The target is an XRE family transcriptional regulator from Bacteroidales.

Target sequence, possibly a single domain of the protein: MNSEKDYPADTKKLRDYMFNLRYCEYNTTRKLLVEACMVPGYTFNNWLSGTARIPELAKQKINEVTGKQIF

Starting nanobody, numbered sequentially along the chain: QVQLVESGGGPVEAGGSLRLSCAASGRTDNILFMAWFRQAPGKEREFLSVLNLYHGGTSIADSVKGRFTMSRDPAKITVYLQMNGLKPEDTAVYYCAAKDIFGDFDPDDLSSYGDWGQGTQVTVSS

Structure prediction before any mutation:
Amino acid sequence: MNSEKDYPADTKKLRDYMFNLRYCEYNTTRKLLVEACMVPGYTFNNWLSGTARIPELAKQKINEVTGKQIF
Amino acid sequence: QVQLVESGGGPVEAGGSLRLSCAASGRTDNILFMAWFRQAPGKEREFLSVLNLYHGGTSIADSVKGRFTMSRDPAKITVYLQMNGLKPEDTAVYYCAAKDIFGDFDPDDLSSYGDWGQGTQVTVSS
Repeated sequence: MNSEKDYPADTKKLRDYMFNLRYCEYNTTRKLLVEACMVPGYTFNNWLSGTARIPELAKQKINEVTGKQIF
Repeated sequence: QVQLVESGGGPVEAGGSLRLSCAASGRTDNILFMAWFRQAPGKEREFLSVLNLYHGGTSIADSVKGRFTMSRDPAKITVYLQMNGLKPEDTAVYYCAAKDIFGDFDPDDLSSYGDWGQGTQVTVSS
């Protein structure tokens, strides 16, 4: 039951994490997450723009790899 | 399709001040960074400052630190460059640039920015 109700909130959580990174961390972190989630860069873009839902497995992987409770 | 329009340039005497503005229009909802560059005659385009539109934080090039300050209007997609203590060597065309939320970002790399303004001339007389 975490489908459409969580969609805009998940976009905001990912944006809050990514867009508050230092410049020197942004590219490395983006690469890490794209590789860990095993998605193309354009899918990650769609997560950031809110044009696609972030899958539950991807949210779990992002929390795991970053060591943070992002979602 | 983002349009950037710079304004506020013109002639100014050495020691004077100018405030440049850059207004973004069009598809602005995915702009993350806006930056100022300048290009003096016969020289390469030089990075001056970048602002993160998400939280308002800025970074400024060492060459103009203490004299130039970047800021924004939080109500709209408009950034400013306050230039104080102007010198004849600041004479250049000043460009506004924008980077979206997609892909990699290197603030001082021209290829990072997908959208550019037409530029505004600043001429500092001695």

All structures and changes in binding described here are computed predictions rather than measurements.

## Design 1: G103P

As a result of G103P, in the binder's CDR3 loop, much of the predicted affinity is lost. G103 only grazes target Y26, R30 and N45, yet the proline variant has no reliable modelled position on the target. Glycine allows backbone angles that proline forbids, so the likely problem is loop shape. The starting nanobody remains the working design.

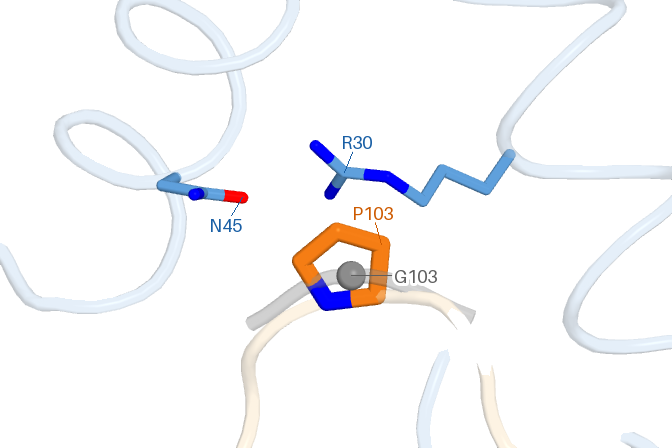
G103P near target R30 and N45, with the old side chain in gray, the new one in orange and target residues in blue. These views use one predicted model apiece and draw its polar contacts as dashes; the discussion ignores those that don't recur across predictions.

## Design 2: L51Y, G57R, F105W

With L51Y and G57R in CDR2 and F105W in CDR3, the binder is predicted to underperform the working design. W105 keeps the packing on target Y23 and the backbone hydrogen bond to target N27, and its larger ring also reaches target Y26. However, Y51 and R57 make little or no contact, and binder N52 loses its hydrogen bond to the target backbone at F19. A disturbed CDR2 may outweigh the extra packing, and the substitutions are dropped.

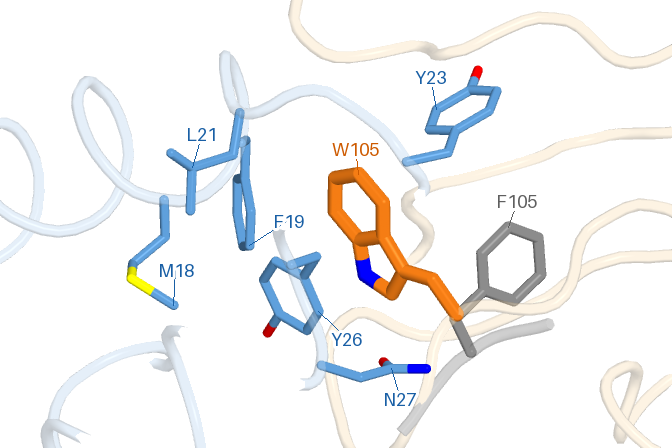
F105W with target Y23, Y26 and N27.

## Design 3: L32E, Y54L, I101P, G103S

For the variant carrying L32E, Y54L, I101P and G103S, the predicted strength of binding shrinks sharply. No credible complex emerges. In the working design, L32 of CDR1, Y54 of CDR2 and I101 of CDR3 all rest against target F19, and Y54 hydrogen-bonds to target D16. A charge and a proline plausibly spoil this nonpolar cluster, though no single substitution can be blamed.

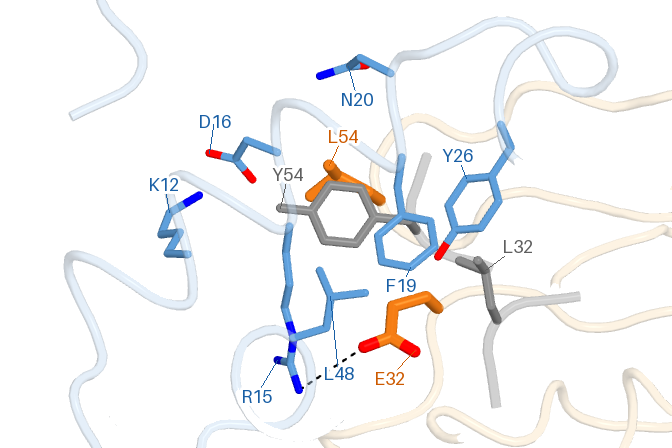
Y54L and L32E near target R15, D16 and F19.

## Design 4: V50P, G57D, I101Q, G103I

What V50P, G57D, I101Q and G103I do, basically, is greatly reduce predicted binding. The variant cannot be placed with confidence. Beforehand, binder V50 lies against target Y23, and binder I101 against target F19, L48 and S49. Polar glutamine may suit that largely nonpolar patch poorly, while adding proline and removing glycines could strain the loops.

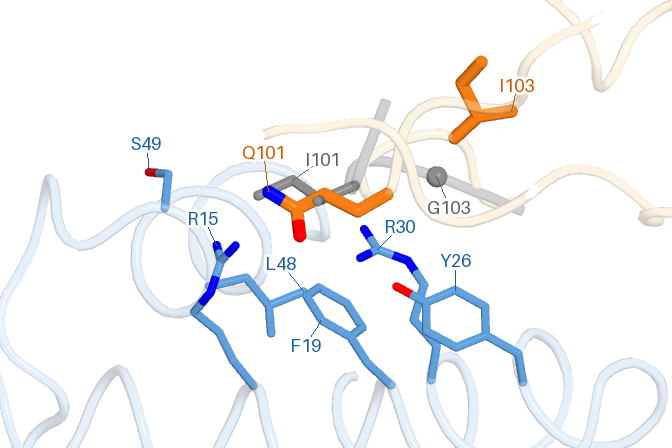
I101Q and G103I near target F19, Y26, R30 and L48.

## Design 5: L51G

As a result of L51G in CDR2, a great deal of predicted affinity is gained. Both leucine and glycine only brush target Y23, so local contacts do not explain the result. In CDR1, however, D29 gains hydrogen bonds to target Y7 and R15, and N30 also bonds to R15. Meanwhile, binder Y54 releases target D16, and binder D104 stops leaning on target N27. Removing the side chain seemingly lets the binder settle differently. This variant becomes the working design.

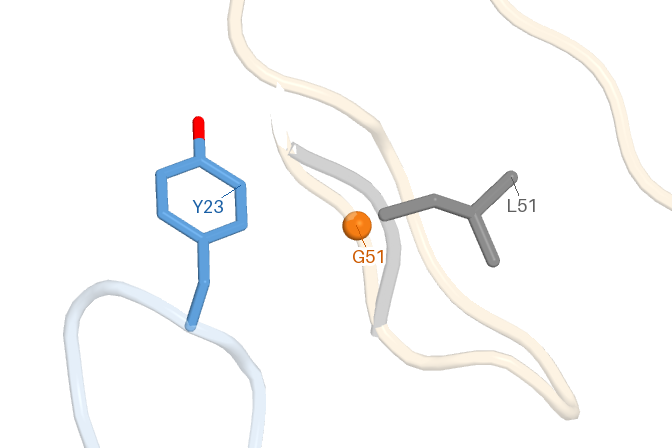
L51G near target Y23, with the earlier binder laid onto the variant's pose.

## Design 6: L32Y

With L32Y in place in CDR1, the binder falls short of the working design in predicted affinity. Tyrosine keeps leucine's packing on target F19 and Y26 and adds hydrogen bonds to the target backbone at M18 and L21. But binder N52 loses its own bond to L21, and binder F33 leaves target R22. The tyrosine may make its contacts at its neighbors' expense, and it is not carried forward.

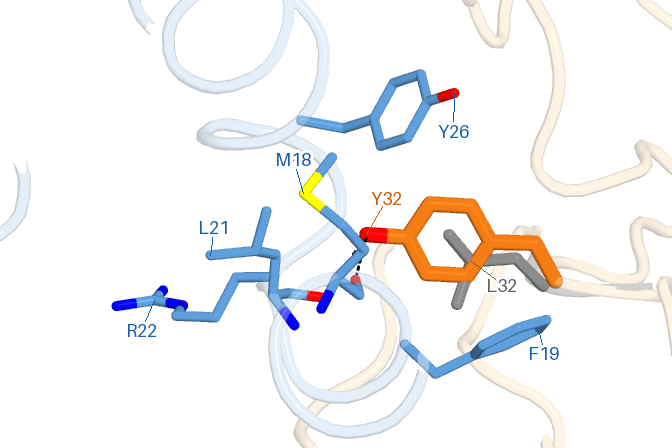
L32Y among target M18, F19, L21, R22 and Y26.

## Design 7: L32I, G56R, F102D

For the L32I, G56R and F102D variant, the computed strength of binding shrinks. I32 keeps leucine's partners, and position 56 makes no lasting contact either way. The clearest change is in CDR3, where F102 covers target N45, L48 and S49 but D102 reaches only N45. A new hydrogen bond there probably cannot replace the ring's broad packing. Binder G103 also loses its backbone bond to target Y26. The working design stands.

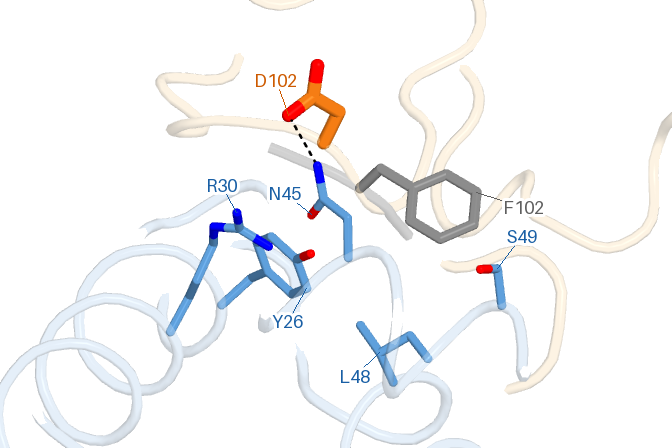
F102D beside target N45, L48 and S49.

## Design 8: D29K, L32I, F33W, F102E

The net effect of D29K, L32I, F33W and F102E is to reduce predicted binding. K29 retains the backbone bond to target R15 but loses aspartate's bond to target Y7. W33 lacks phenylalanine's contact with target R22, and E102 merely skims target N45. An acidic residue again seems a poor replacement for F102, although L32I accompanies it here as in design 7.

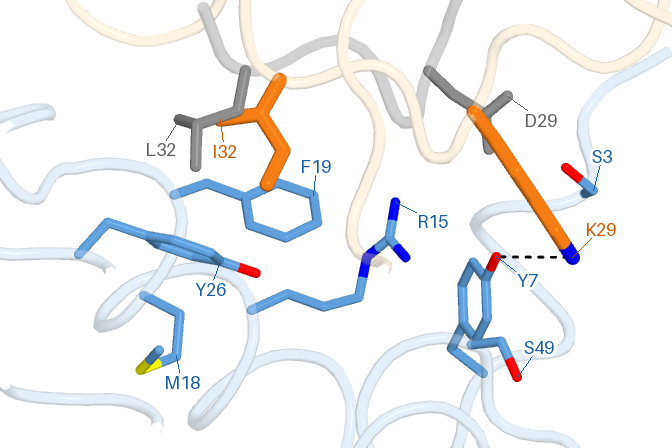
D29K and L32I near target Y7, R15, F19 and Y26.

## Design 9: S59V, D100Q, I101Y, P107W

As a result of S59V in CDR2 and D100Q, I101Y and P107W in CDR3, predicted affinity falls steeply. No dependable binding mode is found. In the working design, I101 fits against target M18, F19 and L48, and S59 against target Y23, while D100 and P107 make only glancing contact. The added rings may be too bulky for these sites, but the substitutions' effects cannot be separated.

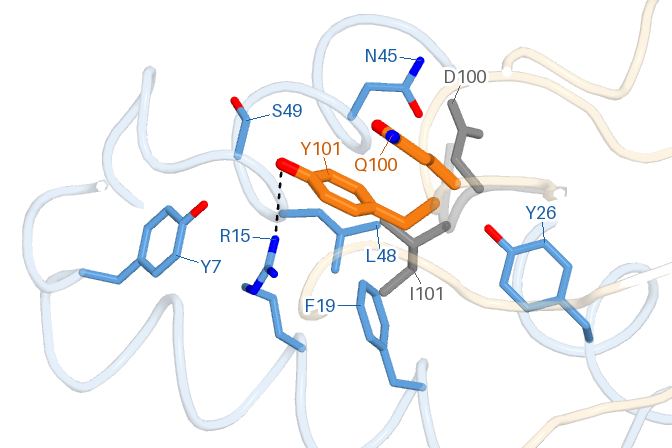
I101Y and D100Q near target F19, Y26 and L48.

## Design 10: N30D, L32A, F102D, F105P

With N30D, L32A, F102D and F105P in place, the binder is expected to underperform the working design by a wide margin. Its placement becomes uncertain. N30 had hydrogen-bonded to target R15, while L32, F102 and F105 together had covered a surface including target F19, Y23, Y26 and L48. Stripping away so much nonpolar bulk probably leaves too little to hold the complex together.

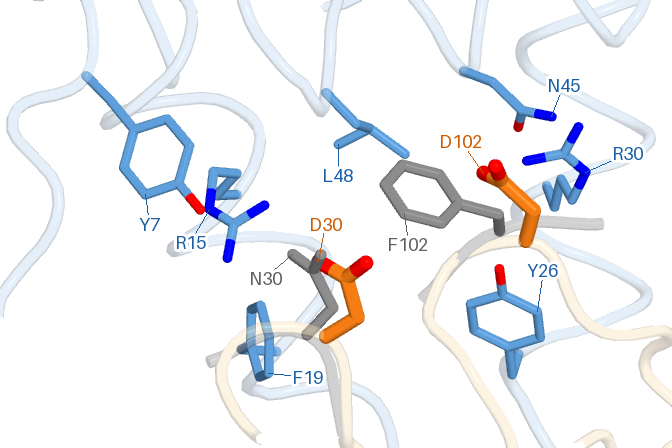
F102D and N30D near target R15, N45 and L48, with the variant laid onto the earlier design's pose.

## Design 11: G103P

For the G103P variant, now built on the L51G background, the predicted strength of binding shrinks drastically. Here the G103 backbone hydrogen-bonds to target Y26, whereas proline hardly reaches it. New contacts between binder Y54 and target N2 do not compensate. Since proline alone is also damaging in design 1, where that bond is absent, a need for backbone freedom is the more general inference.

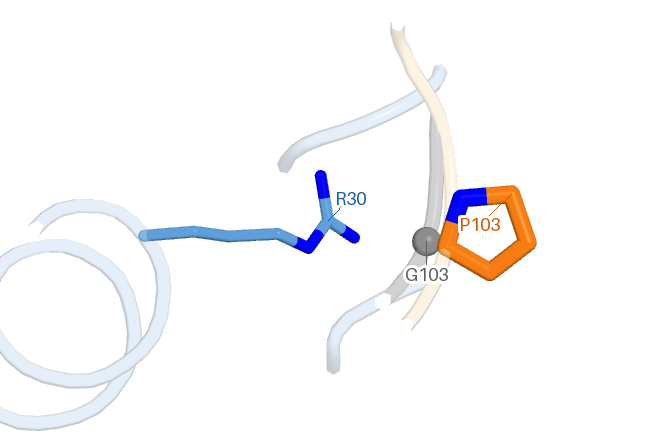
G103P beside target R30.

## Design 12: D29W, G57L, F102Y, F105V

What D29W, G57L, F102Y and F105V do, in essence, is severely weaken modelled binding. W29 trades the hydrogen bond to target Y7 for packing on target K5, and L57 reaches target R22. Y102 gives up target L48, V105 gives up target Y23, and binder N52 loses its bond to the target backbone at L21. These scattered losses appear to outweigh the gains, and the working design is unchanged.

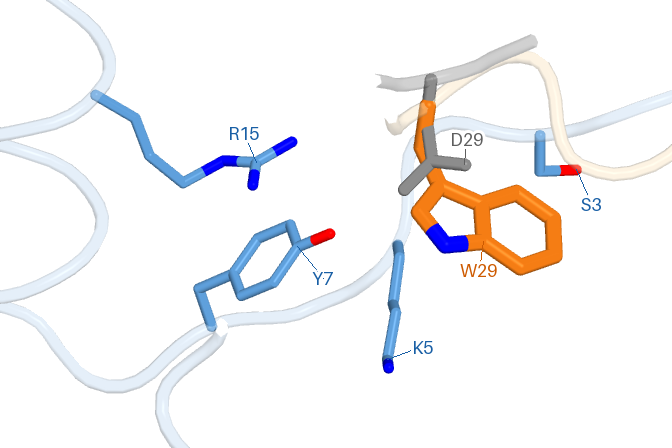
D29W with target S3, K5, Y7 and R15.

## Design 13: I31Q, F33M, S59G, D104N

As a result of I31Q, F33M, S59G and D104N, a large amount of predicted affinity is lost. The modelled complex is too uncertain to interpret, but the old contacts suggest causes. Binder F33 lies against target R22, Y23 and Y26, with binder S59 also touching Y23, and binder D104 forms a salt bridge with target R30. The substitutions remove the ring, the serine side chain and the charge all at once.

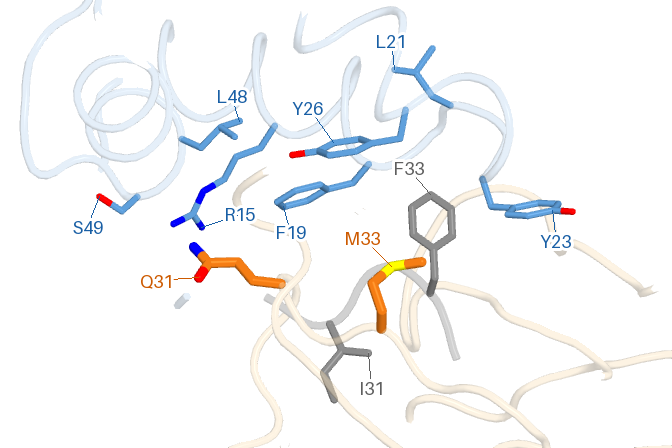
F33M and I31Q near target F19, Y23 and Y26.

## Design 14: I31V, N52Y, F102Y, G103P

With I31V, N52Y, F102Y and G103P in place, the binder trails the working design badly in predicted affinity. It finds no convincing fit. Binder N52 had hydrogen-bonded to the target backbone at F19 and L21, which a bulky tyrosine might struggle to reproduce. Yet G103P is very harmful by itself, so this result says little about its companions.

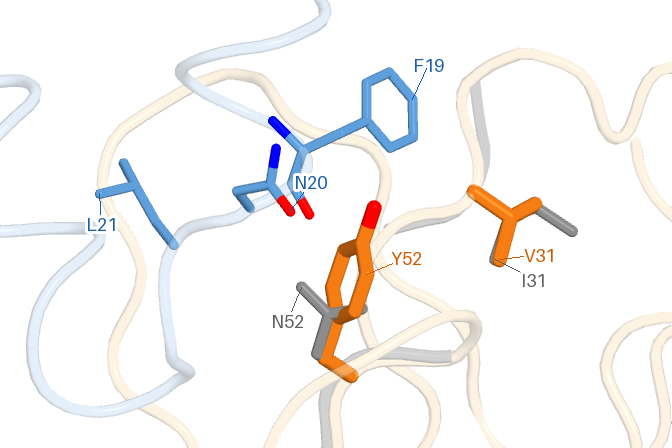
N52Y and I31V near target F19, N20 and L21, with the variant laid onto the earlier design's pose.

## Design 15: L32Y, N52Q, F105V

For the L32Y, N52Q and F105V variant, the predicted strength of binding grows. Y32 adds target Y23 to leucine's partners, F19 and Y26, and hydrogen-bonds to the target backbone at L21. Q52 bonds to that backbone at L21 and Y23, where asparagine used F19 and L21, and also rests on target R22 and Y23. V105 keeps target Y26 and N27 but leaves Y23, against which binder P107 now settles.

L32Y alone, in design 6, costs position 52 its bond to target L21. The longer glutamine may let both residues reach it, or the smaller valine may make room for tyrosine. All three substitutions enter the working design.

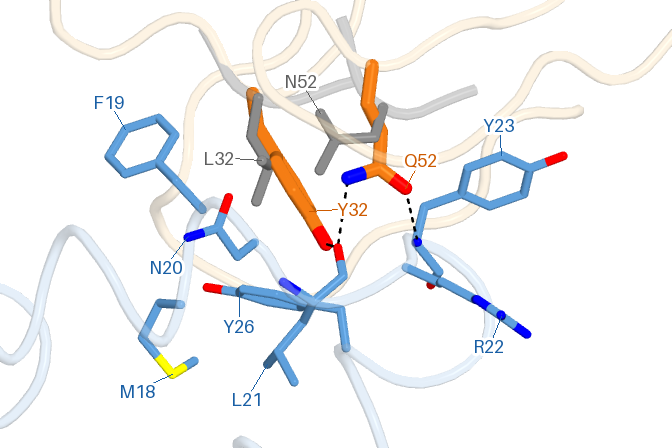
L32Y and N52Q with target F19, L21, R22, Y23 and Y26.

## Design 16: V50L, G51L, D104Q, L110P

What V50L, G51L, D104Q and L110P do, basically, is boost predicted binding. The contacts hardly explain why. L50 lies against target Y23 and Q104 against target N27, as their predecessors did, and positions 51 and 110 make no stable contact. Binder S59 does regain target Y23, hinting at a closer CDR2 fit. Leucine's return at 51 shows that glycine is not required in this background. All four substitutions are kept.

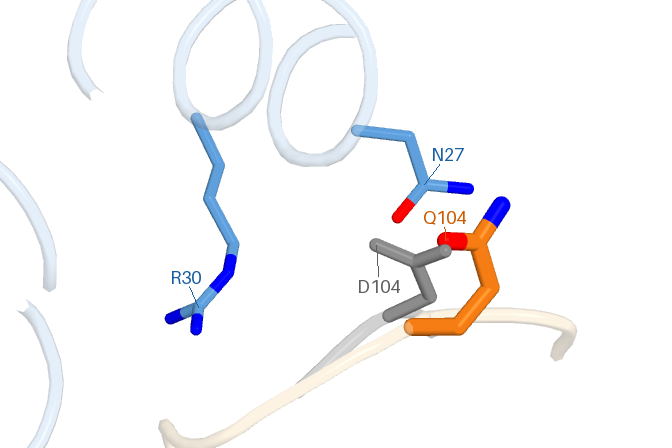
D104Q beside target N27 and R30.

## What the target wants from a binder

Design 16 is the best overall, with predicted binding far stronger than the starting nanobody's and a confidently modelled interface. It differs from the start by L32Y, V50L, N52Q, D104Q, F105V and L110P.

Final sequence: QVQLVESGGGPVEAGGSLRLSCAASGRTDNIYFMAWFRQAPGKEREFLSLLQLYHGGTSIADSVKGRFTMSRDPAKITVYLQMNGLKPEDTAVYYCAAKDIFGQVDPDDPSSYGDWGQGTQVTVSS

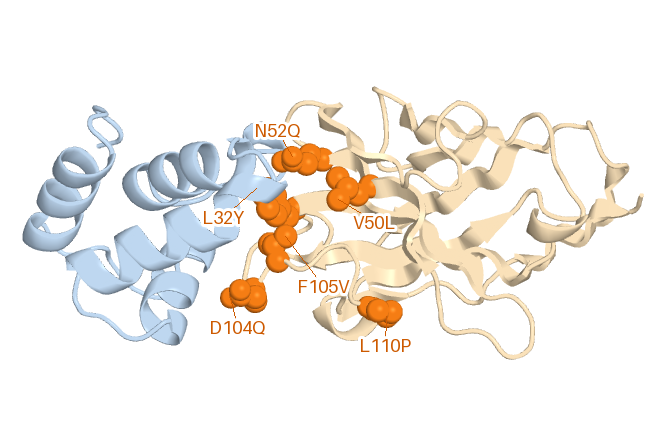
The whole final complex, with the target in pale blue, the binder in pale orange and side chains that differ from the start as orange spheres.

The predictions favor a binder that surrounds the target's aromatic F19, Y23 and Y26 with nonpolar surface. Binder Y32 touches each of them, supported by rings at 33 and 54 and aliphatic side chains at 50, 101, 105 and 107. Phenylalanine at binder position 102 extends this packing across target N45, L48 and S49.

They also favor well-placed hydrogen bonds. Tyrosine at 32 and glutamine at 52 engage the target backbone from L21 to Y23, and are best adopted together with valine at 105. Around them, binder D29 and N30 reach target Y7 and R15, binder Y54 reaches target D16, and binder S59 reaches target Y23.

The clearest thing to avoid is proline in place of binder G103, followed by L32Y on its own. Acidic residues at 102 and proline, glutamine or tyrosine at 101 are also disfavored, though only on evidence from combined substitutions. Finally, position 51 shows that a residue with almost no target contact can strongly alter predicted binding, so each substitution is best judged in the background that will carry it.